Q: The target is an RCK N-terminal domain-containing protein from Burkholderiales. Its site mixes prolines and leucines with polar and charged groups, so how does a nanobody cover the greasy parts without stranding the polar ones away from water?

The target sequence: MSQKLARIGEKKKRDEAPPPPAPILIAGSGRYGQVVGRMLRANGLEATLLDQDAEAIEGLRRFGWTVHYGDATRLDLLKTAGAAKALILVIAVDDIGQSVDIAELAREHFPQLTVVARARNVQHYYQLHALGVRHIERETFESALMSARSVLELTGIEPHAARRQAMRFRRHNIEVLEQMVPLQGDENALVAAAKLGRQQFEQQMAAERDAEESHRRARHAGWDKQDAERSS

The starting nanobody: QVQLQESGGGLVQAGGSLRLSCAASGSTSSILAMGWYRQAPGKQRELLASILLAGTANYADSVKDRFTISRDNAKNTVYLQINSLKPEDTAVYYCNSQVLRRGGYFEDYWGQGTQVTVSS

This is the structural model for those sequences.
């Protein structure tokens, strides 16, 4: 009786009933998860947050977030938070092991979910990719791209051009990562693929610098002509 | 505000195929996802496949190799190709749409269902 009741109570133990179903679940409500949630809300999409940090949850609820307290690696919490009806799960937890565990649970128990995940590094990227996650953003890489974009602008690259160069670099880098997926476990092949990808991109960048120099000369000629016409 | 009309059901012999259609009308610009469910007599409604507006499709393991969901956004229509049909696939098949409402939450809309009957 008592052990049966404890097992029943344990299976039914969960947070308070959730608010109306949201299309998005976000596991991990630290800085990363909050930025994702705020961007979605600005675009008319609600998200339910999951976090183990009680102090963070109190603050989030003051700002009107729907937050479930608990361990997102537990199936019963995901069910209570609405995973069976949600469309997208964002895995934003800091811990790589928890991130992988949550992705496994989603794959096994919520086949309707499309998973979007932060990756802490390239190894974490491949772990998630092996579980079928296809929307993976490496946080350090993306931040580094923004810094590089700022440097390009400060050194005189036109802002739209700097953005295009950053997106080109990002696209090329992702293409190389995808080429390396079947090579996991072959260190020599991985190194060779990375070197080839770097070389290909450097060759493309050299070609773009030639075109940009030609464009700059054309702009300066047009600028001088435009200034002379305005002075008349 | 969304209305769903299923079609394409009917009687088919085991091993056969059917293509189900679900046309959405009304306030269709707010649809985030559409899906197919089925319900056999005395059983609960079960998810078979879903598709996001951008085209990402997801499937229940029980039907993954036999069913294909697709979407024609120009016609606001979702299709379910069901192949290698078995008698246990006999059920009413329902279309669902998940529609974004004000406040950022969603609401489910259901079609009336179409009967699929698979004979031996």
């Amino acid at each position: 009786m008592s052990q049966k009741l404890a097992r029943i109570g344990e299976k039914k133990k969960r947070d308070e009933a959730p608010p109306p179903p949201a299309p998005i679940l976000i596991a991990g409500s630290g800085r990363y998860g909050q930025v994702v949630g705020r961007m979605l809300r600005a675009n008319g999409l609600e998200a339910t947050l999951l976090d183990q940090d009680a102090e963070a949850i109190e603050g989030l609820r003051r700002f009107g977030w729907t937050v479930h307290y608990g361990d997102a690696t537990r199936l019963d919490l995901l069910k209570t938070a609405g995973a069976a009806k949600a469309l997208i799960l964002v895995i934003a937890v800091d811990d790589i092991g928890q991130s992988v565990d949550i992705a496994e649970l989603a794959r096994e128990h919520f086949p309707q979910l499309t998973v979007v995940a932060r990756a802490r590094n390239v190894q974490h990227y491949y772990q998630l990719h092996a579980l079928g996650v296809r929307h993976i953003e490496r946080e350090t890489f993306e931040s580094a791209l923004m810094s590089a974009r700022s440097v390009l602008e400060l050194t005189g690259i036109e802002p739209h051009a700097a953005r295009r160069q950053a997106m080109r670099f990002r696209r090329h880098n992702i293409e190389v990562l995808e080429q390396m997926v079947p090579l996991q476990g072959d260190e020599n092949a991985l190194v060779a693929a990375a070197k080839l990808g770097r070389q290909q991109f450097e060759q493309q960048m050299a070609a773009e610098r030639d075109a940009e120099e030609s464009h700059r000369r054309a702009r300066h000629a047009g600028w001088d002509k435009q200034d002379a016409e305005r002075s008349s | 505000q969304v209305q769903l009309q299923e079609s394409g059901g009917g009687l088919v012999q085991a091993g056969g195929s059917l293509r189900l259609s679900c046309a959405a009308s009304g306030s269709t610009s707010s649809i985030l996802a559409m899906g197919w469910y089925r319900q056999a007599p005395g059983k609960q409604r079960e998810l078979l496949a879903s598709i996001l507006l951008a085209g990402t499709a997801n499937y229940a393991d029980s039907v993954k190799d036999r069913f294909t969901i697709s979407r024609d956004n120009a016609k606001n229509t979702v299709y379910l190709q069901i192949n290698s049909l078995k008698p246990e696939d006999t059920a009413v098949y329902y279309c669902n749409s998940q529609v974004l409402r004000r406040g950022g939450y969603f609401e489910d809309y259901w079609g009336q269902g179409t009967q699929v009957t698979v004979s031996s």

A: We can compare each variant with the parent, meaning the best design so far. The structures are computed, and every verdict on binding is a prediction from a modelled interface, not a measurement. All edits are in the binder, and numbering runs sequentially along each chain, not by an antibody scheme.

Q: Ala33 in CDR1 rests against the target's Leu87. So if I introduce Ala33 to Asn, does binding go down?

A: Yes, it is predicted to drop. Asn33 still meets Leu87, but binder Leu32 loses target Leu45, binder Asn58 loses its hydrogen bond to target Gln112, and binder Lys64 nears the like-charged target Arg107. A larger, polar group here probably unsettles the fit.

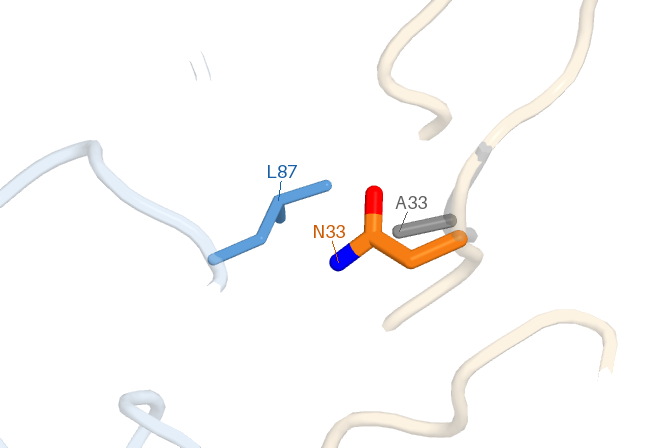
Ala33 to Asn beside Leu87, with the old side chain gray, the new one orange and the target blue. Only one of the repeated predictions is pictured each time, with dashes for its possible hydrogen bonds; only those that persist from model to model count as bonds in the text.

Q: Gly103 in CDR3 only grazes target Glu46. How would binding shift if the binder took on Gly103 to Arg?

A: It is predicted to stay about level, so the parent stands. Despite its opposite charge, arginine also just grazes Glu46 and forms no salt bridge.

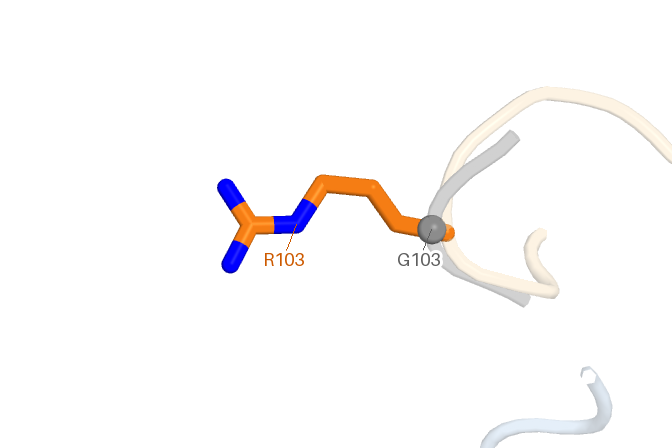
Gly103 to Arg, with no target residue near enough to draw.

Q: Back at the alanine touching target Leu87, would Ala33 to Gly strengthen the grip?

A: No, the modelled grip weakens. Glycine makes no lasting contact, and binder Leu32 again loses target Leu45. Alanine stays, its methyl group apparently suiting a space that glycine leaves empty and asparagine fits poorly.

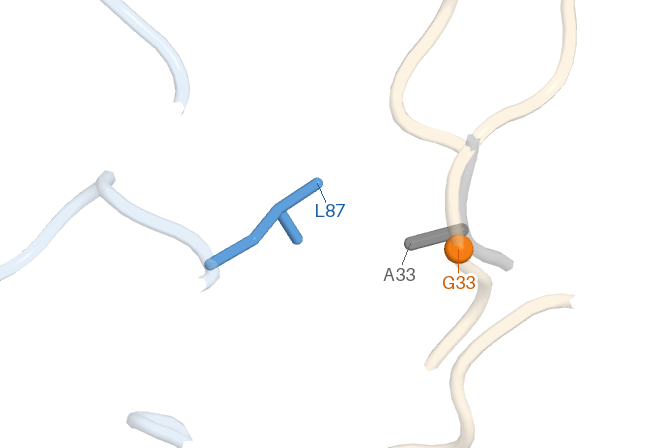
Ala33 to Gly beside target Leu87.

Q: In CDR2, Leu53 has no steady partner and Thr56 lies against target Thr114. Would Leu53 to Ala with Thr56 to Val be a gain or a loss?

A: A predicted gain, and both edits carry forward. Ala53 has no steady partner either, and Val56 only brushes Thr114, so the contacts don't explain the gain, and neither edit can be credited alone.

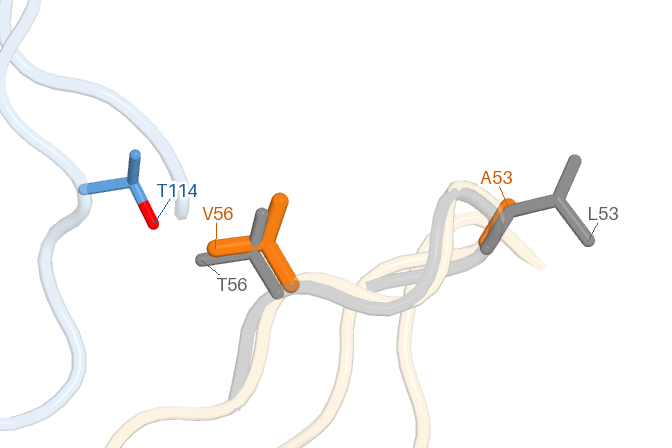
Thr56 to Val and Leu53 to Ala, with target Thr114.

Q: Leu32 touches the target's Pro23, Leu45 and Leu87, Leu52 its Leu87, Ile88 and Thr114, and Leu100 its Leu45. If I introduce Leu32 to Phe, Leu52 to Thr and Leu100 to Tyr, does binding go down?

A: Yes, predicted binding drops sharply. No reliable bound arrangement emerges, so the new contacts are unknown. The rings may crowd the hydrophobic patch while threonine covers too little of it.

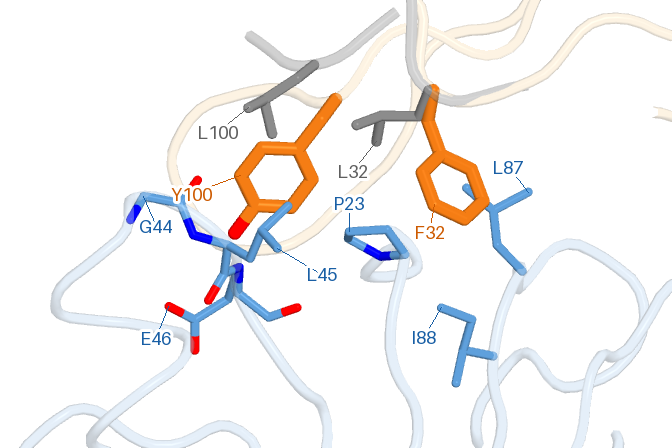
Leu32 to Phe and Leu100 to Tyr laid onto the parent's pose, near target Pro23, Leu45 and Leu87.

Q: Phe106 in CDR3 lies against target Pro21, Ala22, Pro23 and Lys85. How would binding shift with Phe106 to Leu?

A: It is expected to strengthen, making this the parent. Leu106 forms a backbone-to-backbone hydrogen bond with Pro21 and nestles against target Ala22, Pro23 and Leu87. The smaller side chain may let the loop settle closer, although binder Leu32 loses Pro23 and binder Leu52 loses target Ile88.

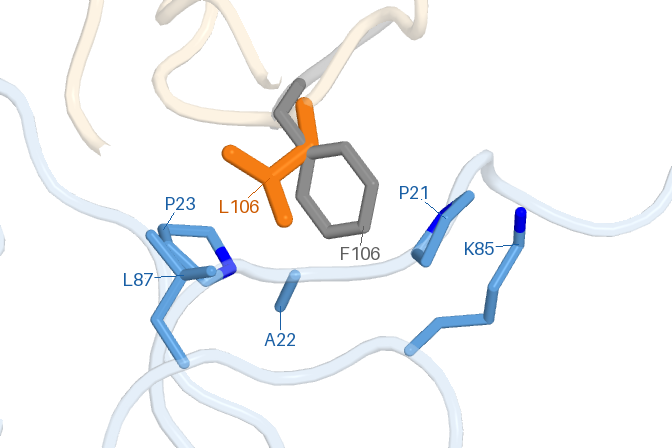
Phe106 to Leu among target Pro21, Ala22, Pro23, Lys85 and Leu87.

Q: Gln98 in CDR3 hydrogen-bonds to the backbone of target Lys85 and touches target Leu87. Would Gln98 to Met strengthen the grip?

A: No, predicted binding stays roughly where it is, and the parent keeps glutamine. Methionine gives up the hydrogen bond but lies against both residues, which looks like an even trade.

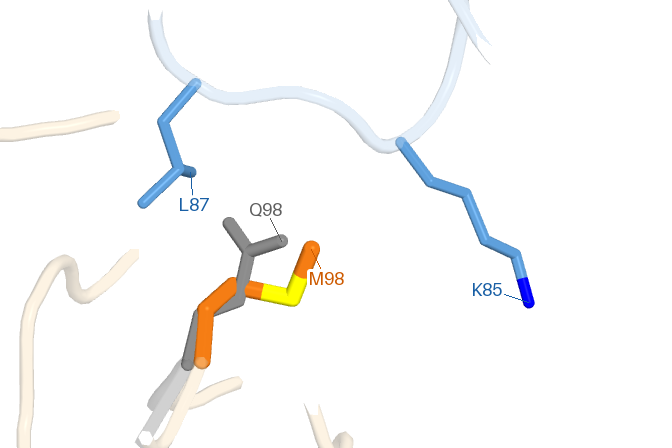
Gln98 to Met beside target Lys85 and Leu87.

Q: Leu100 touches target Leu45, while Gly104 and Leu106 pair their backbones with target Glu46 and Pro21, respectively. Would Leu100 to His, Gly104 to Asn and Leu106 to Phe be a gain or a loss?

A: A large predicted loss. His100 still touches Leu45, Phe106 resumes its earlier contacts and binder Leu32 regains target Pro23, but both backbone hydrogen bonds vanish. That may be the main cost. Phenylalanine undoes an earlier gain, while the other edits' shares are unclear.

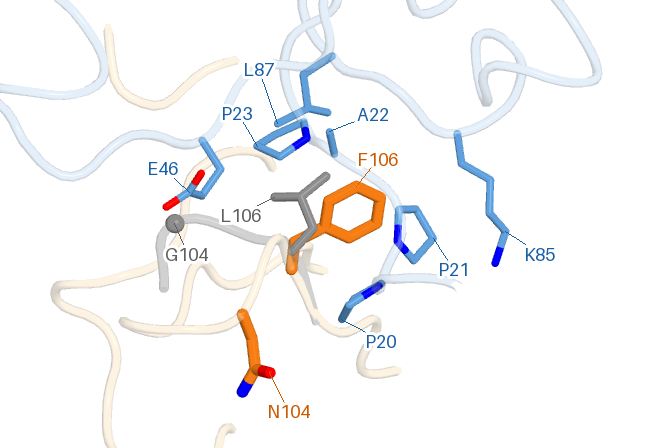
Leu106 to Phe and Gly104 to Asn, near target Pro21, Pro23, Glu46 and Lys85.

Q: Ala54 in CDR2 has no steady contact, Gln98 bonds to the backbone of target Lys85, and Asp108 in CDR3 forms a salt bridge with that lysine. If I introduce Ala54 to Gly, Gln98 to Met and Asp108 to Glu, does binding go down?

A: No, it is predicted to go up, and all three edits join the parent. Gly54 makes no steady contact, Met98 lies against target Lys85 and Leu87, Glu108 keeps the salt bridge, and binder Leu52 regains target Ile88. Since methionine alone is neutral, the gain probably needs one or both of the other edits.

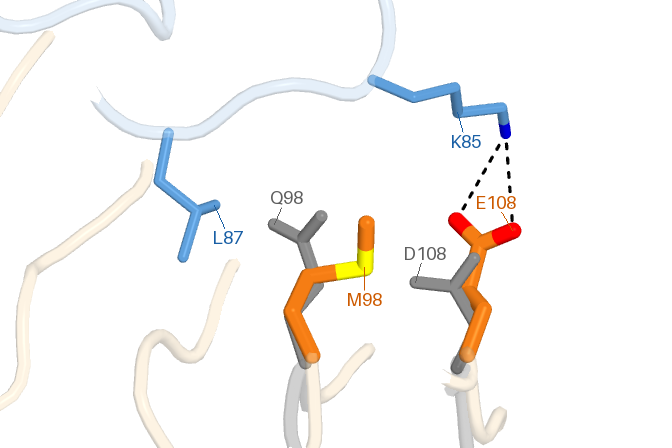
Gln98 to Met and Asp108 to Glu, with target Lys85 and Leu87.

Q: Leu106 now touches target Pro21, Ala22, Pro23 and Leu87. How would binding shift with Leu106 to Glu?

A: It is predicted to weaken. Glutamate keeps the backbone bond and the contacts from Pro21 to Pro23 but loses Leu87. A carboxylate is probably costly in such nonpolar surroundings.

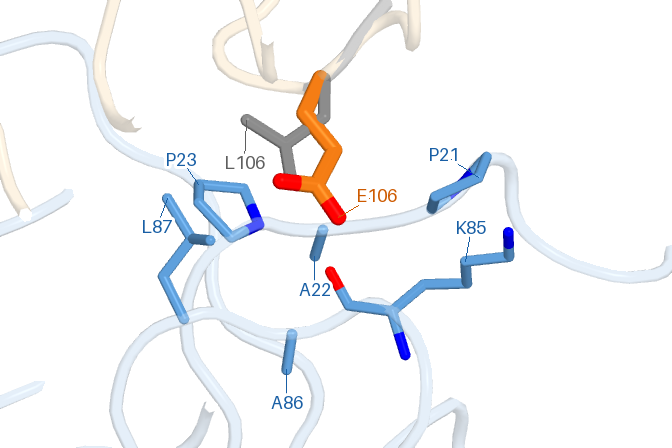
Leu106 to Glu among target Pro21, Ala22, Pro23 and Leu87.

Q: Leu52 covers target Leu87, Ile88 and Thr114, and Gly104 and Leu106 hold the backbone at target Glu46 and Pro21. Would Leu52 to Asn, Gly104 to Leu and Leu106 to Ile strengthen the grip?

A: No, the computed grip is far weaker, with no dependable placement on the target. Lost hydrophobic cover or a distorted CDR3 could be responsible, but the edits can't be separated.

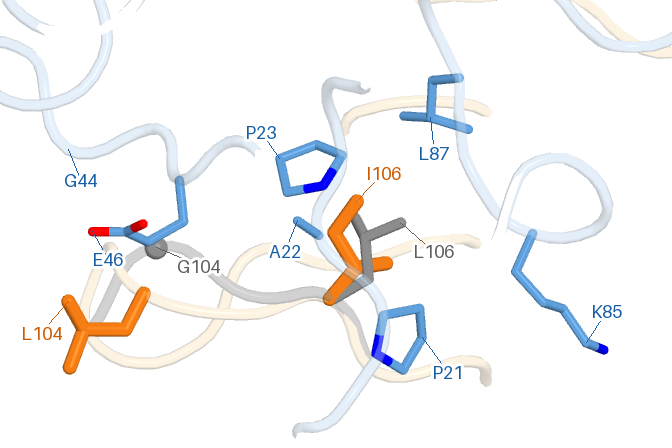
Leu106 to Ile and Gly104 to Leu laid onto the parent's pose, near target Pro21, Pro23, Glu46 and Leu87.

Q: Asn58 in CDR2 rests on target Gln112 and hydrogen-bonds to its backbone and to target Thr114. Would Asn58 to Thr be a gain or a loss?

A: A predicted loss. Threonine trades those contacts for a hydrogen bond to the backbone of target Pro111. Its shorter side chain apparently can't bridge the partners that the amide does.

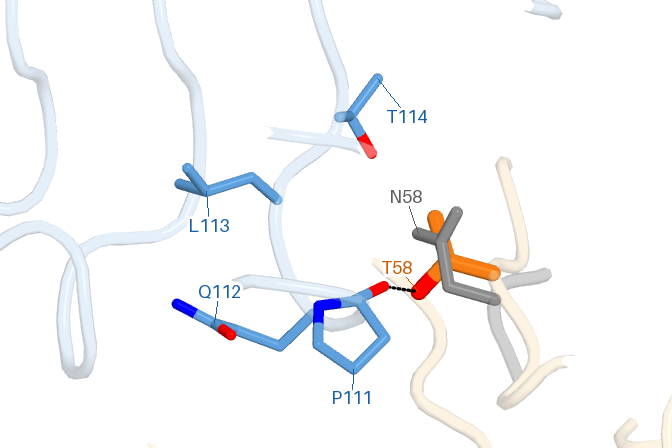
Asn58 to Thr beside target Pro111, Gln112, Leu113 and Thr114.

Q: Take that bridging asparagine, plus Leu52 on the target's Leu87 patch and Leu100 on its Leu45. If I introduce Leu52 to Val, Asn58 to Val and Leu100 to His, does binding go down?

A: Yes, it falls steeply in the prediction, and the binder's position becomes too uncertain to read contacts. Valine's side chain can't hydrogen-bond, and replacing both leucines may add to the damage.

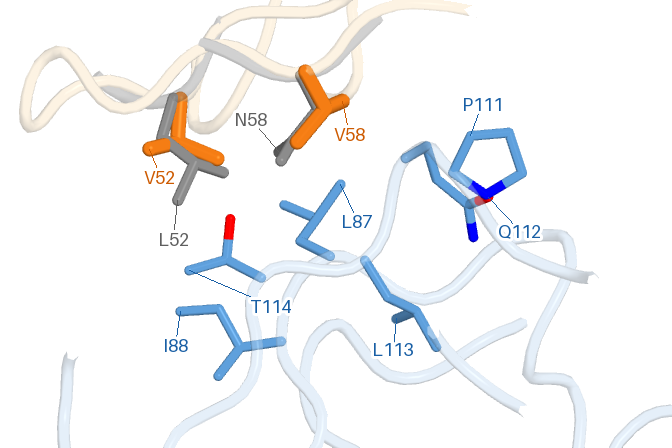
Asn58 to Val and Leu52 to Val laid onto the parent's pose, near target Leu87, Ile88, Gln112 and Thr114.

Q: How would binding shift with Asn58 to Ser alone, at that same link to target Gln112 and Thr114?

A: It is expected to weaken. Serine only skims target Pro111, Leu113 and Thr114, and binder Leu52 loses target Leu87. As with threonine, a short hydroxyl side chain seems a poor substitute for the amide.

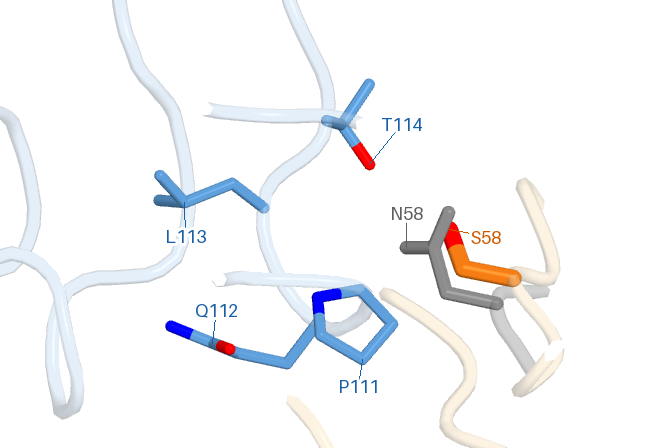
Asn58 to Ser beside target Pro111, Gln112, Leu113 and Thr114.

Q: Ser50 in CDR2 hardly reaches target Gln112, Gly104 bonds to target Glu46, and Leu106 spans target Pro21 to Pro23 and Leu87. Would Ser50 to Asn, Gly104 to Thr and Leu106 to Arg strengthen the grip?

A: No, the predicted grip weakens greatly. Asn50 hydrogen-bonds to the backbone of Gln112, and Arg106 to those of target Pro21 and Lys85. But Arg106 leaves Leu87, Thr104 touches Glu46 without the backbone bond, binder Met98 loses Lys85, and binder Tyr105 loses target Ala22 and Glu46. The new hydrogen bonds apparently can't repay the disturbed CDR3 fit.

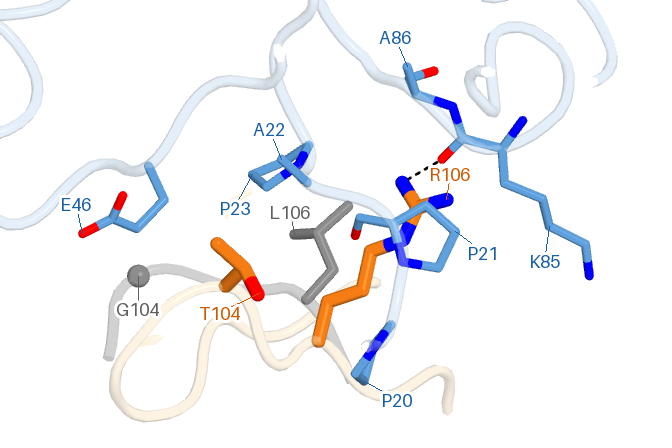
Leu106 to Arg and Gly104 to Thr, near target Pro21, Ala22, Glu46 and Lys85.

Q: Which design comes out best overall?

A: The one carrying Leu53 to Ala, Ala54 to Gly, Thr56 to Val, Gln98 to Met, Phe106 to Leu and Asp108 to Glu. It is predicted to bind far better than the start, with a confidently modelled interface.

Its sequence: QVQLQESGGGLVQAGGSLRLSCAASGSTSSILAMGWYRQAPGKQRELLASILAGGVANYADSVKDRFTISRDNAKNTVYLQINSLKPEDTAVYYCNSMVLRRGGYLEEYWGQGTQVTVSS

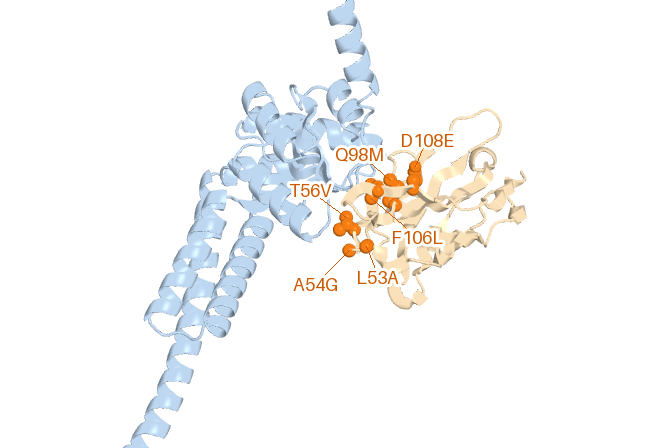
The final complex, with the target pale blue, the binder pale orange and side chains that differ from the start as orange spheres.

Q: So what does this target want from a binder?

A: The predictions favor well-fitted nonpolar side chains around target Leu87, supplied by binder Leu32, Ala33, Leu52, Met98 and Leu106. Single edits support alanine over glycine or asparagine at 33, and leucine over phenylalanine or glutamate at 106. Nearby, binder Leu100 covers target Leu45, and binder Tyr105 lies on target Pro20, Ala22 and Glu46.

The favored polar links run from binder Asn58 to target Gln112 and Thr114, from the backbones of binder Gly104 and Leu106 to target Glu46 and Pro21, and from an acid at binder position 108 to target Lys85. The predictions argue against charge at binder position 106 and short hydroxyl side chains at 58. They also favor keeping Gly104 and the leucines at 32, 52 and 100, though that evidence comes only from combined edits.